The target is a histidine kinase from Granulicella rosea.

Target sequence: MHEEMSVAVEEEWLAELCDKLHDLCQPLTALQCRLEIGMMHGRLDTMRAAIEEALHECERMNNRVHTMQTLLSRVLERQQKERRS

Starting binder sequence: MIAIVQKLFRKAKRNYKLAKKLVKIAPGADEKKLLEILSTLKSQAKELIELADKALEAVKEAREKKKGKEKKS

The two are predicted to dock like this:
């Protein structure tokens, strides 16, 4: 018989996903602010620095998202293969 | 909830690919072009923030629904 173990696994996964998503929001807000400052007209060096910073933040976001995407895919595949009726 | 989270993942990958292309253009770009690049990156970051917020809310709602459903049984 399937029991509460299935519920516990799903909650642990949801909690981890929630934490990871929460951790994305602060760097993204900071990035948006830096881009806004870079758009303040005045110096080409400042604009180029903001663009370089944006690339680094996008790379960091992509890496974090890739890890979460891999975890999600494996969890969904495992649940479908190992389900018992 | 899964669909919005996967949409967030796809958007982050697209943003990174776009940023790589735009950084290649920046060294030779004049001021007008640099402002266009910055505006594009800002718009893309805003869209990613909105998706992240929606995905987070969807996950929180899914967690609350599981707790409430257990109590109704």
């Amino acid at each position: 018989m399937h029991e509460e173990m299935s519920v516990a696994v799903e909650e642990e996964w949801l909690a981890e996903l929630c934490d990871k998503l929460h951790d994305l929001c602060q760097p993204l807000t900071a990035l948006q602010c830096r881009l806004e400052i870079g758009m303040m007209h005045g110096r080409l060096d400042t604009m180029r620095a903001a663009i370089e910073e944006a690339l680094h933040e996008c790379e960091r976001m992509n890496n974090r998202v890739h890890t979460m995407q891999t975890l999600l895919s494996r969890v969904l595949e495992r649940q479908q293969k190992e389900r018992r009726s | 909830m899964i669909a919005i989270v996967q949409k967030l993942f796809r958007k982050a990958k697209r943003n990174y690919k776009l940023a790589k292309k735009l950084v290649k253009i920046a060294p030779g770009a004049d001021e007008k072009k640099l402002l266009e690049i910055l505006s594009t990156l800002k718009s893309q970051a805003k869209e990613l923030i909105e998706l992240a917020d929606k995905a987070l809310e969807a996950v929180k709602e899914a967690r609350e629904k599981k707790k409430g459903k257990e109590k109704k049984s």

Every structure and binding outcome here is computed rather than measured.

## Mutant 1

Problem: How does the starting binder respond to A29->W + L35->F + K42->N?

Solution: It is predicted to bind worse, so the start remains the running best. Binder K42 forms a salt bridge with target E36 that neutral N42 cannot, a plausible cost. The backbone hydrogen bond to target R48 also moves from binder A29 to P27.

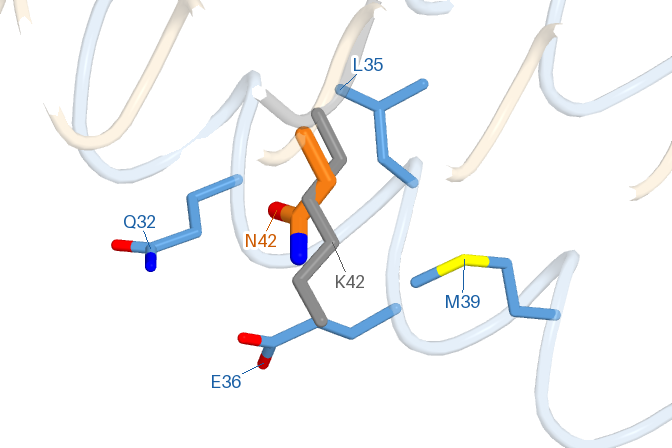
Binder K42->N, with the old side chain gray, the new one orange, and target Q32, L35, E36 and M39 blue. Here and below, any dashes link polar atoms that lie close in one sampled model; only those that persist from model to model count as bonds in the text.

## Mutant 2

Problem: What does L41->H + L48->I + A52->L do to the starting binder?

Solution: This mutant is predicted to bind better and becomes the running best. Binder A52 only grazes target C25, whereas L52 rests against target L21, L24 and C25. Binder H41 keeps target L35 but loses I51, and binder I48 still meets target L28. Filling hydrophobic space at position 52 may explain the gain, though no substitution is tested alone.

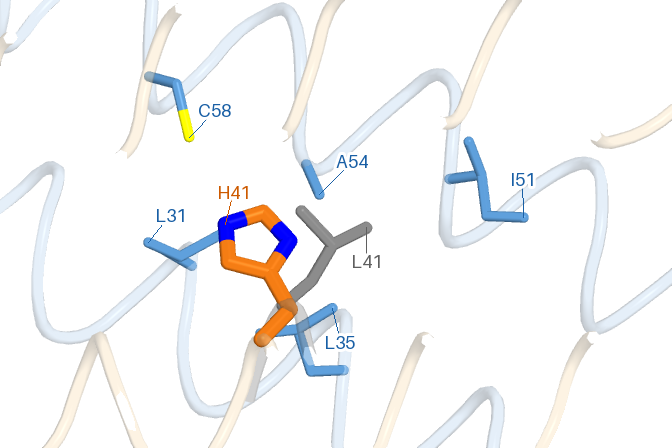
Binder L41->H beside target L31, L35, I51, A54 and C58.

## Mutant 3

Problem: How does adding E31->Y + L38->F + R63->S affect mutant 2?

Solution: The result is predicted to bind worse and is dropped. Binder S63 gives up arginine's salt bridge to target E11 and most of its packing on L14 and A15. Binder Y31 and F38 touch more of the target, so either that fails to compensate or the rings fit poorly.

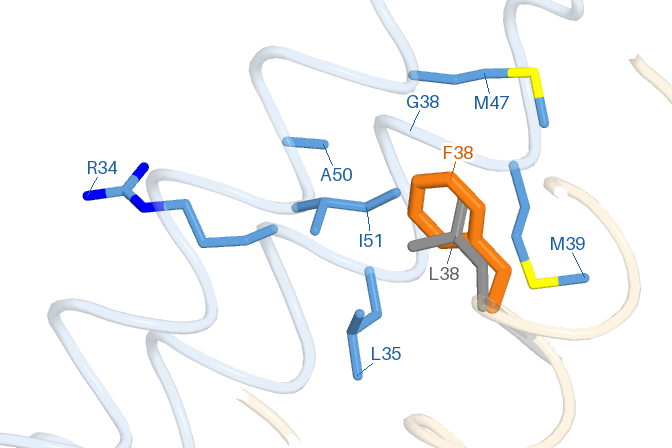
Binder L38->F among target L35, G38, M39, M47, A50 and I51.

## Mutant 4

Problem: How does L8->I + Y16->N + A26->Y compare with the running best?

Solution: It is predicted to bind worse, and mutant 2 stays. Binder Y16 spans target L55, C58, E59 and N62, while the smaller N16 reaches only C58 and N62. Losing that broad ring may outweigh the new hydrogen bond from binder Y26 to target E52.

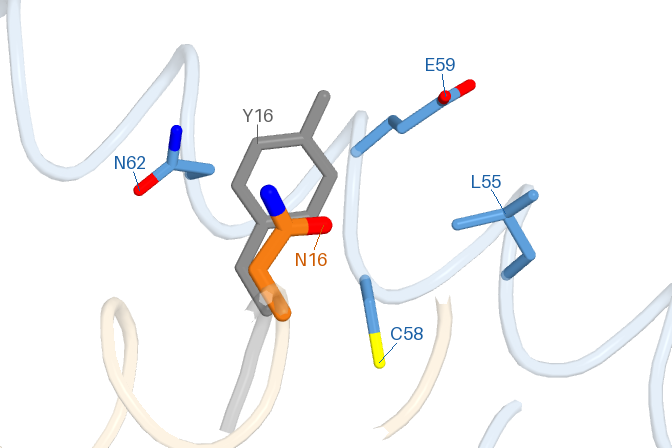
Binder Y16->N facing target L55, C58, E59 and N62.

## Mutant 5

Problem: What follows from F9->Q + A29->E + V59->Y in mutant 2?

Solution: The binder is predicted to bind far worse, so the set is discarded. No reliable model of the complex emerges, leaving the new contacts unknown. Polar Q9 may forfeit binder F9's packing against target V65, M68 and Q69, and tyrosine may be too large where binder V59 meets target L17 and C18.

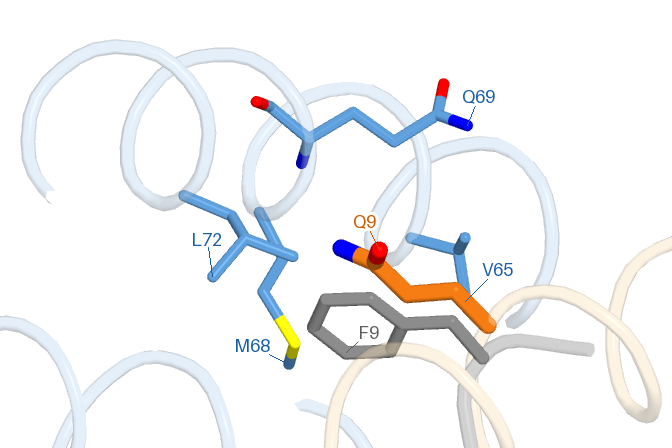
Binder F9->Q with target V65, M68, Q69 and L72.

## Mutant 6

Problem: How does the running best fare with A19->G + K20->D + L52->F?

Solution: It is predicted to bind worse, so mutant 2 is retained. Binder G19 and D20 both lose most of their contact with target L55, and glycine may also destabilize the first helix. Binder F52 adds target L28 without rescuing the combination.

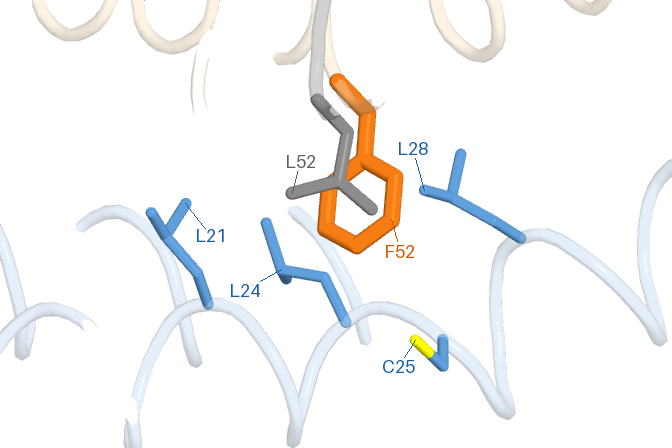
Binder L52->F near target L21, L24, C25 and L28.

## Mutant 7

Problem: What is the effect of A12->S + A19->L + L35->H on mutant 2?

Solution: This version is predicted to bind far worse and is set aside. Binder H35 loosens the packing on target M47, and binder S12 puts a hydroxyl near hydrophobic target M61 and V65. Binder L19 gains target A54 but might crowd the site. These modest contact changes do not clearly explain so large a drop.

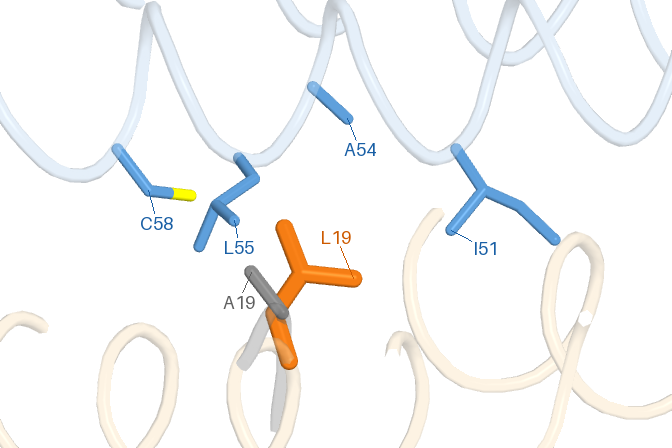
Binder A19->L opposite target I51, A54, L55 and C58.

## Mutant 8

Problem: Where does A12->I + V23->A + K72->N stand against the running best?

Solution: It is predicted to bind better and replaces mutant 2. Binder A12 hardly reaches target V65, but I12 packs against both M61 and V65, a plausible source of the gain. Binder A23 retreats from target I51 and L55, while binder L38 and H41 pick up target A50 and A54, respectively. Binder position 72 has no lasting contact either way.

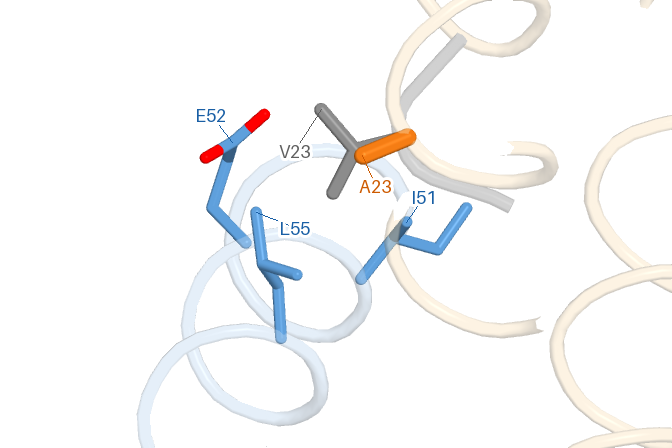
Binder V23->A alongside target I51, E52 and L55.

## Mutant 9

Problem: What happens when mutant 8 receives Q6->I + A55->W + E70->T?

Solution: It is predicted to bind worse, and the substitutions are dropped. Binder W55 reaches target L17, C18 and L21, but binder L56 loses target L21 and binder V59 loses target L17, suggesting that the ring displaces its neighbors. Binder I6 also lacks glutamine's contact with target L72.

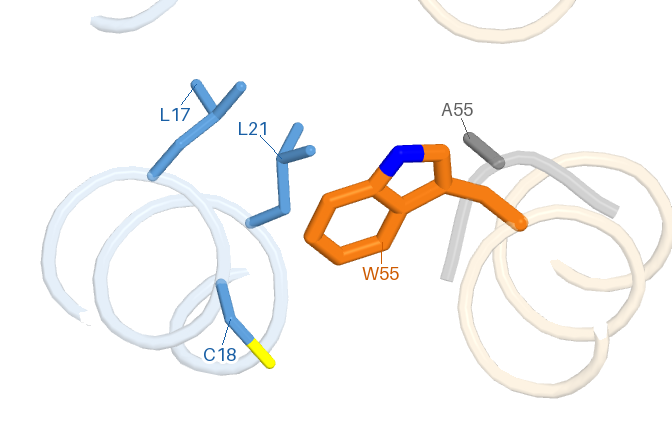
Binder A55->W next to target L17, C18 and L21.

## Mutant 10

Problem: How does L38->V + A62->F + K67->F affect the running best?

Solution: Predicted binding is about the same, so mutant 8 stays. Binder V38 still meets target M39, M47 and I51. Binder F62 and F67 add contacts around target L14, yet this extra packing late in the second helix brings no net gain.

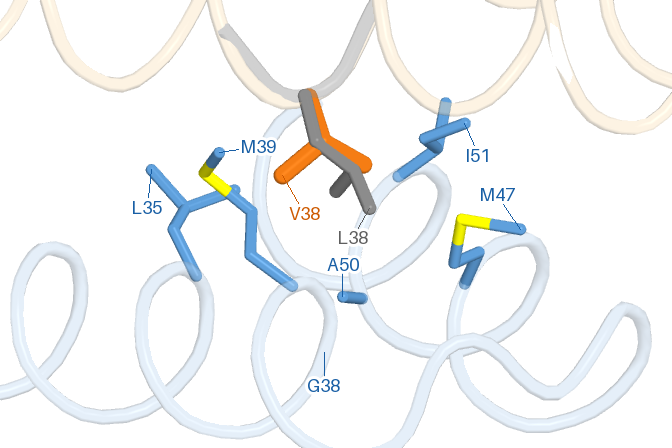
Binder L38->V amid target L35, G38, M39, M47, A50 and I51.

## Mutant 11

Problem: What comes of K13->Q + K66->A + E70->G in mutant 8?

Solution: This mutant is predicted to bind about as well and is not adopted. Binder K13's hydrogen bond to target Q69 and binder K66's salt bridge to target E10 both disappear. Neither seems essential, perhaps because water competes for these polar groups.

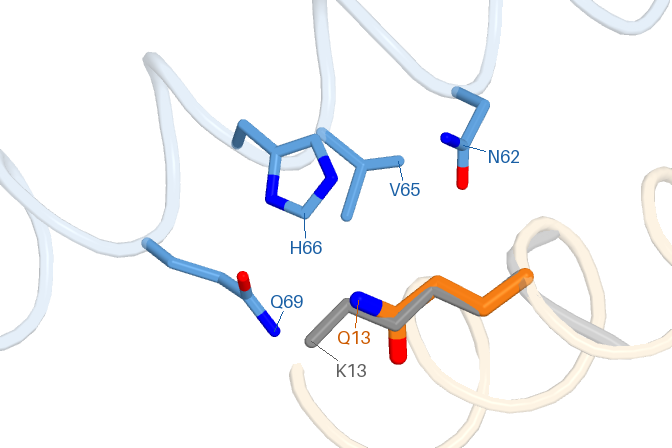
Binder K13->Q with target N62, V65, H66 and Q69.

## Mutant 12

Problem: How does the running best respond to I2->L + K42->R + K66->A?

Solution: Predicted binding hardly changes, leaving mutant 8 in place. Binder R42 preserves the positive charge and the salt bridge to target E36. Binder L2 keeps target L72 but loses L76, and the bridge from binder K66 to target E10 again appears dispensable.

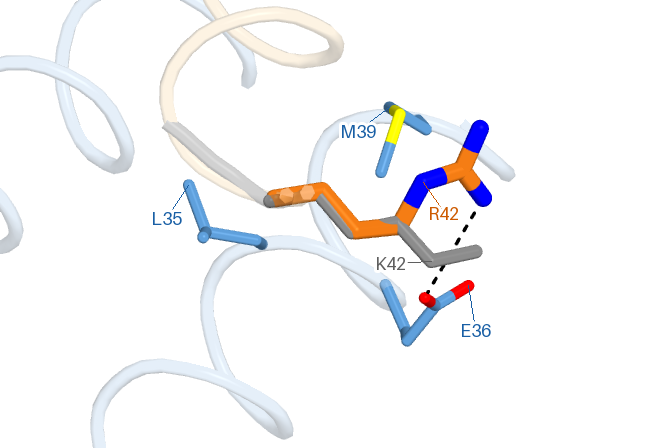
Binder K42->R beside target L35, E36 and M39.

## Mutant 13

Problem: What does M1->H + A29->W + I37->L do to mutant 8?

Solution: The mutant is predicted to bind worse and is discarded. In the binder's loop, W29 lacks alanine's backbone hydrogen bond to target R48, and nearby binder positions 26 and 37 lose target I51. Binder position 1 makes only glancing contacts either way, so disturbed packing around the loop is the likelier cause.

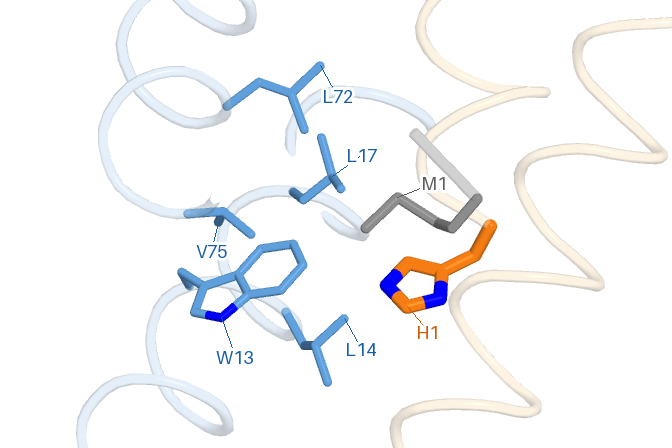
Binder M1->H near target W13, L14, L17, L72 and V75.

## Mutant 14

Problem: How does Q6->F + N15->T + E70->P compare with the running best?

Solution: The two are predicted to bind similarly, and mutant 8 remains. Binder F6 rests on target L72 as glutamine does, binder T15 only brushes target C58, and binder P70 has no persistent contact.

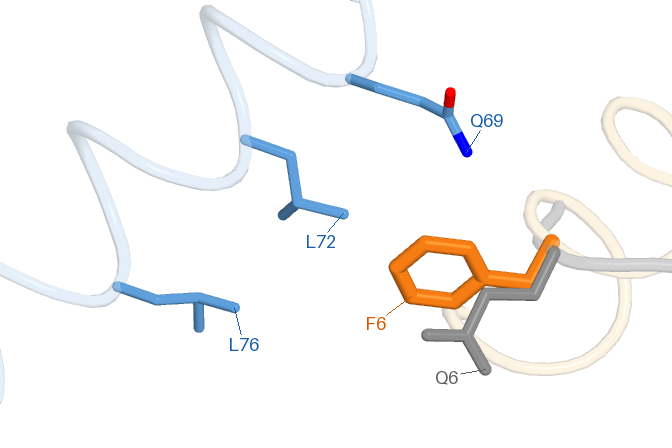
Binder Q6->F facing target Q69, L72 and L76.

## Mutant 15

Problem: What is the outcome of F9->Y + K13->V + E31->V in mutant 8?

Solution: Predicted binding is essentially unchanged, so the set is not kept. Binder Y9 holds an aromatic ring against target V65 and Q69, trading M68 for H66. Binder V13 loses the hydrogen bond to target Q69, while binder V31 maintains contact with target L44 and M47.

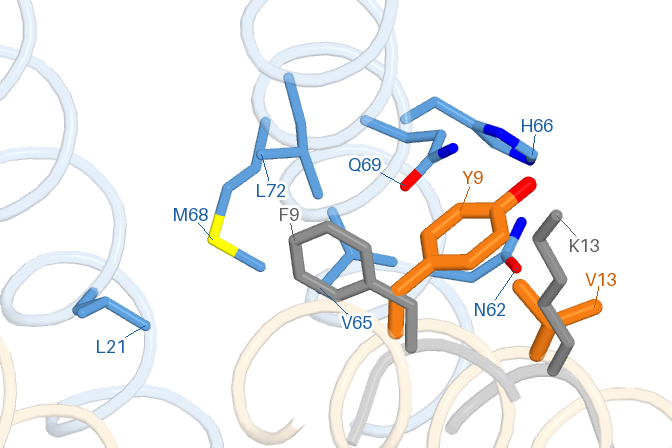
Binder F9->Y + K13->V with target N62, V65, H66, M68 and Q69.

## Mutant 16

Problem: How does the running best fare with L34->M + R63->L + E70->A?

Solution: It is predicted to bind about equally well, and mutant 8 stands. Binder M34 covers the same target residues as leucine: L44, M47, R48 and I51. Binder L63 loses the salt bridge but packs against target E11, L14 and A15, suggesting that side-chain reach matters more here than charge. Binder A29's hydrogen bond to target R48 also goes without evident cost.

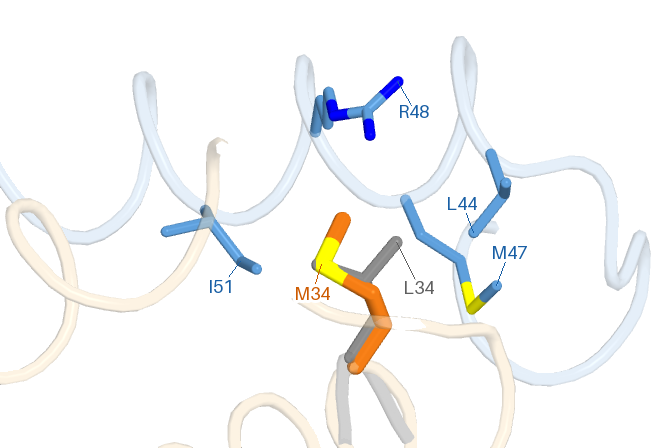
Binder L34->M among target L44, M47, R48 and I51.

## The final design

Mutant 8 is the overall best and is predicted to bind better than the start. It carries A12->I + V23->A + L41->H + L48->I + A52->L + K72->N.

Final sequence: MIAIVQKLFRKIKRNYKLAKKLAKIAPGADEKKLLEILSTHKSQAKEIIELLDKALEAVKEAREKKKGKEKNS

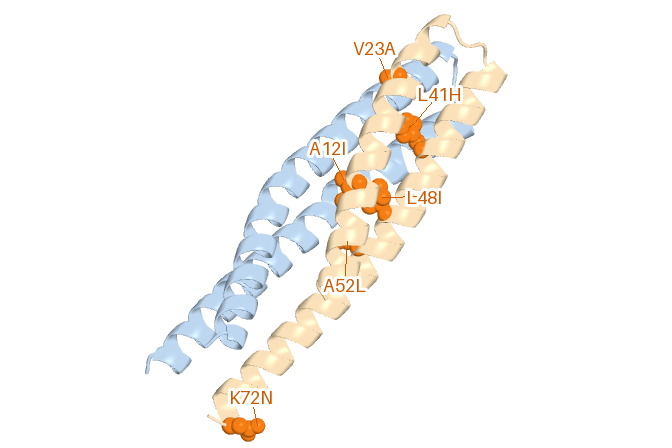
The final complex, with the target pale blue, the binder pale orange, and side chains that differ from the start as orange spheres.

## What this target wants

The predictions favor hydrophobic coverage from both binder helices, although grouped substitutions make each position's role an inference. On the first helix, they favor an aromatic at 9 and isoleucine at 12 around target V65, plus a broad ring at 16 and alanine at 19 against target L55 and C58.

On the second helix, they favor nonaromatic hydrophobic side chains at 34, 35, 37 and 38 around target M47 and I51, and at 48, 49, 52, 56 and 59 along target L17 to Q32, including leucine at 52. Binder position 42 appears to suit a positive charge facing target E36, and binder position 63 a side chain long enough to reach target L14 and A15.

The predictions disfavor sets that put tryptophan at binder position 29 or 55, glycine or leucine at 19, or tyrosine at 59, and those that swap the packing residues at 9, 12, 16 or 35 for more polar ones. Extra contacts alone are no guarantee: added bulk seems most useful where it fills space without displacing its neighbors.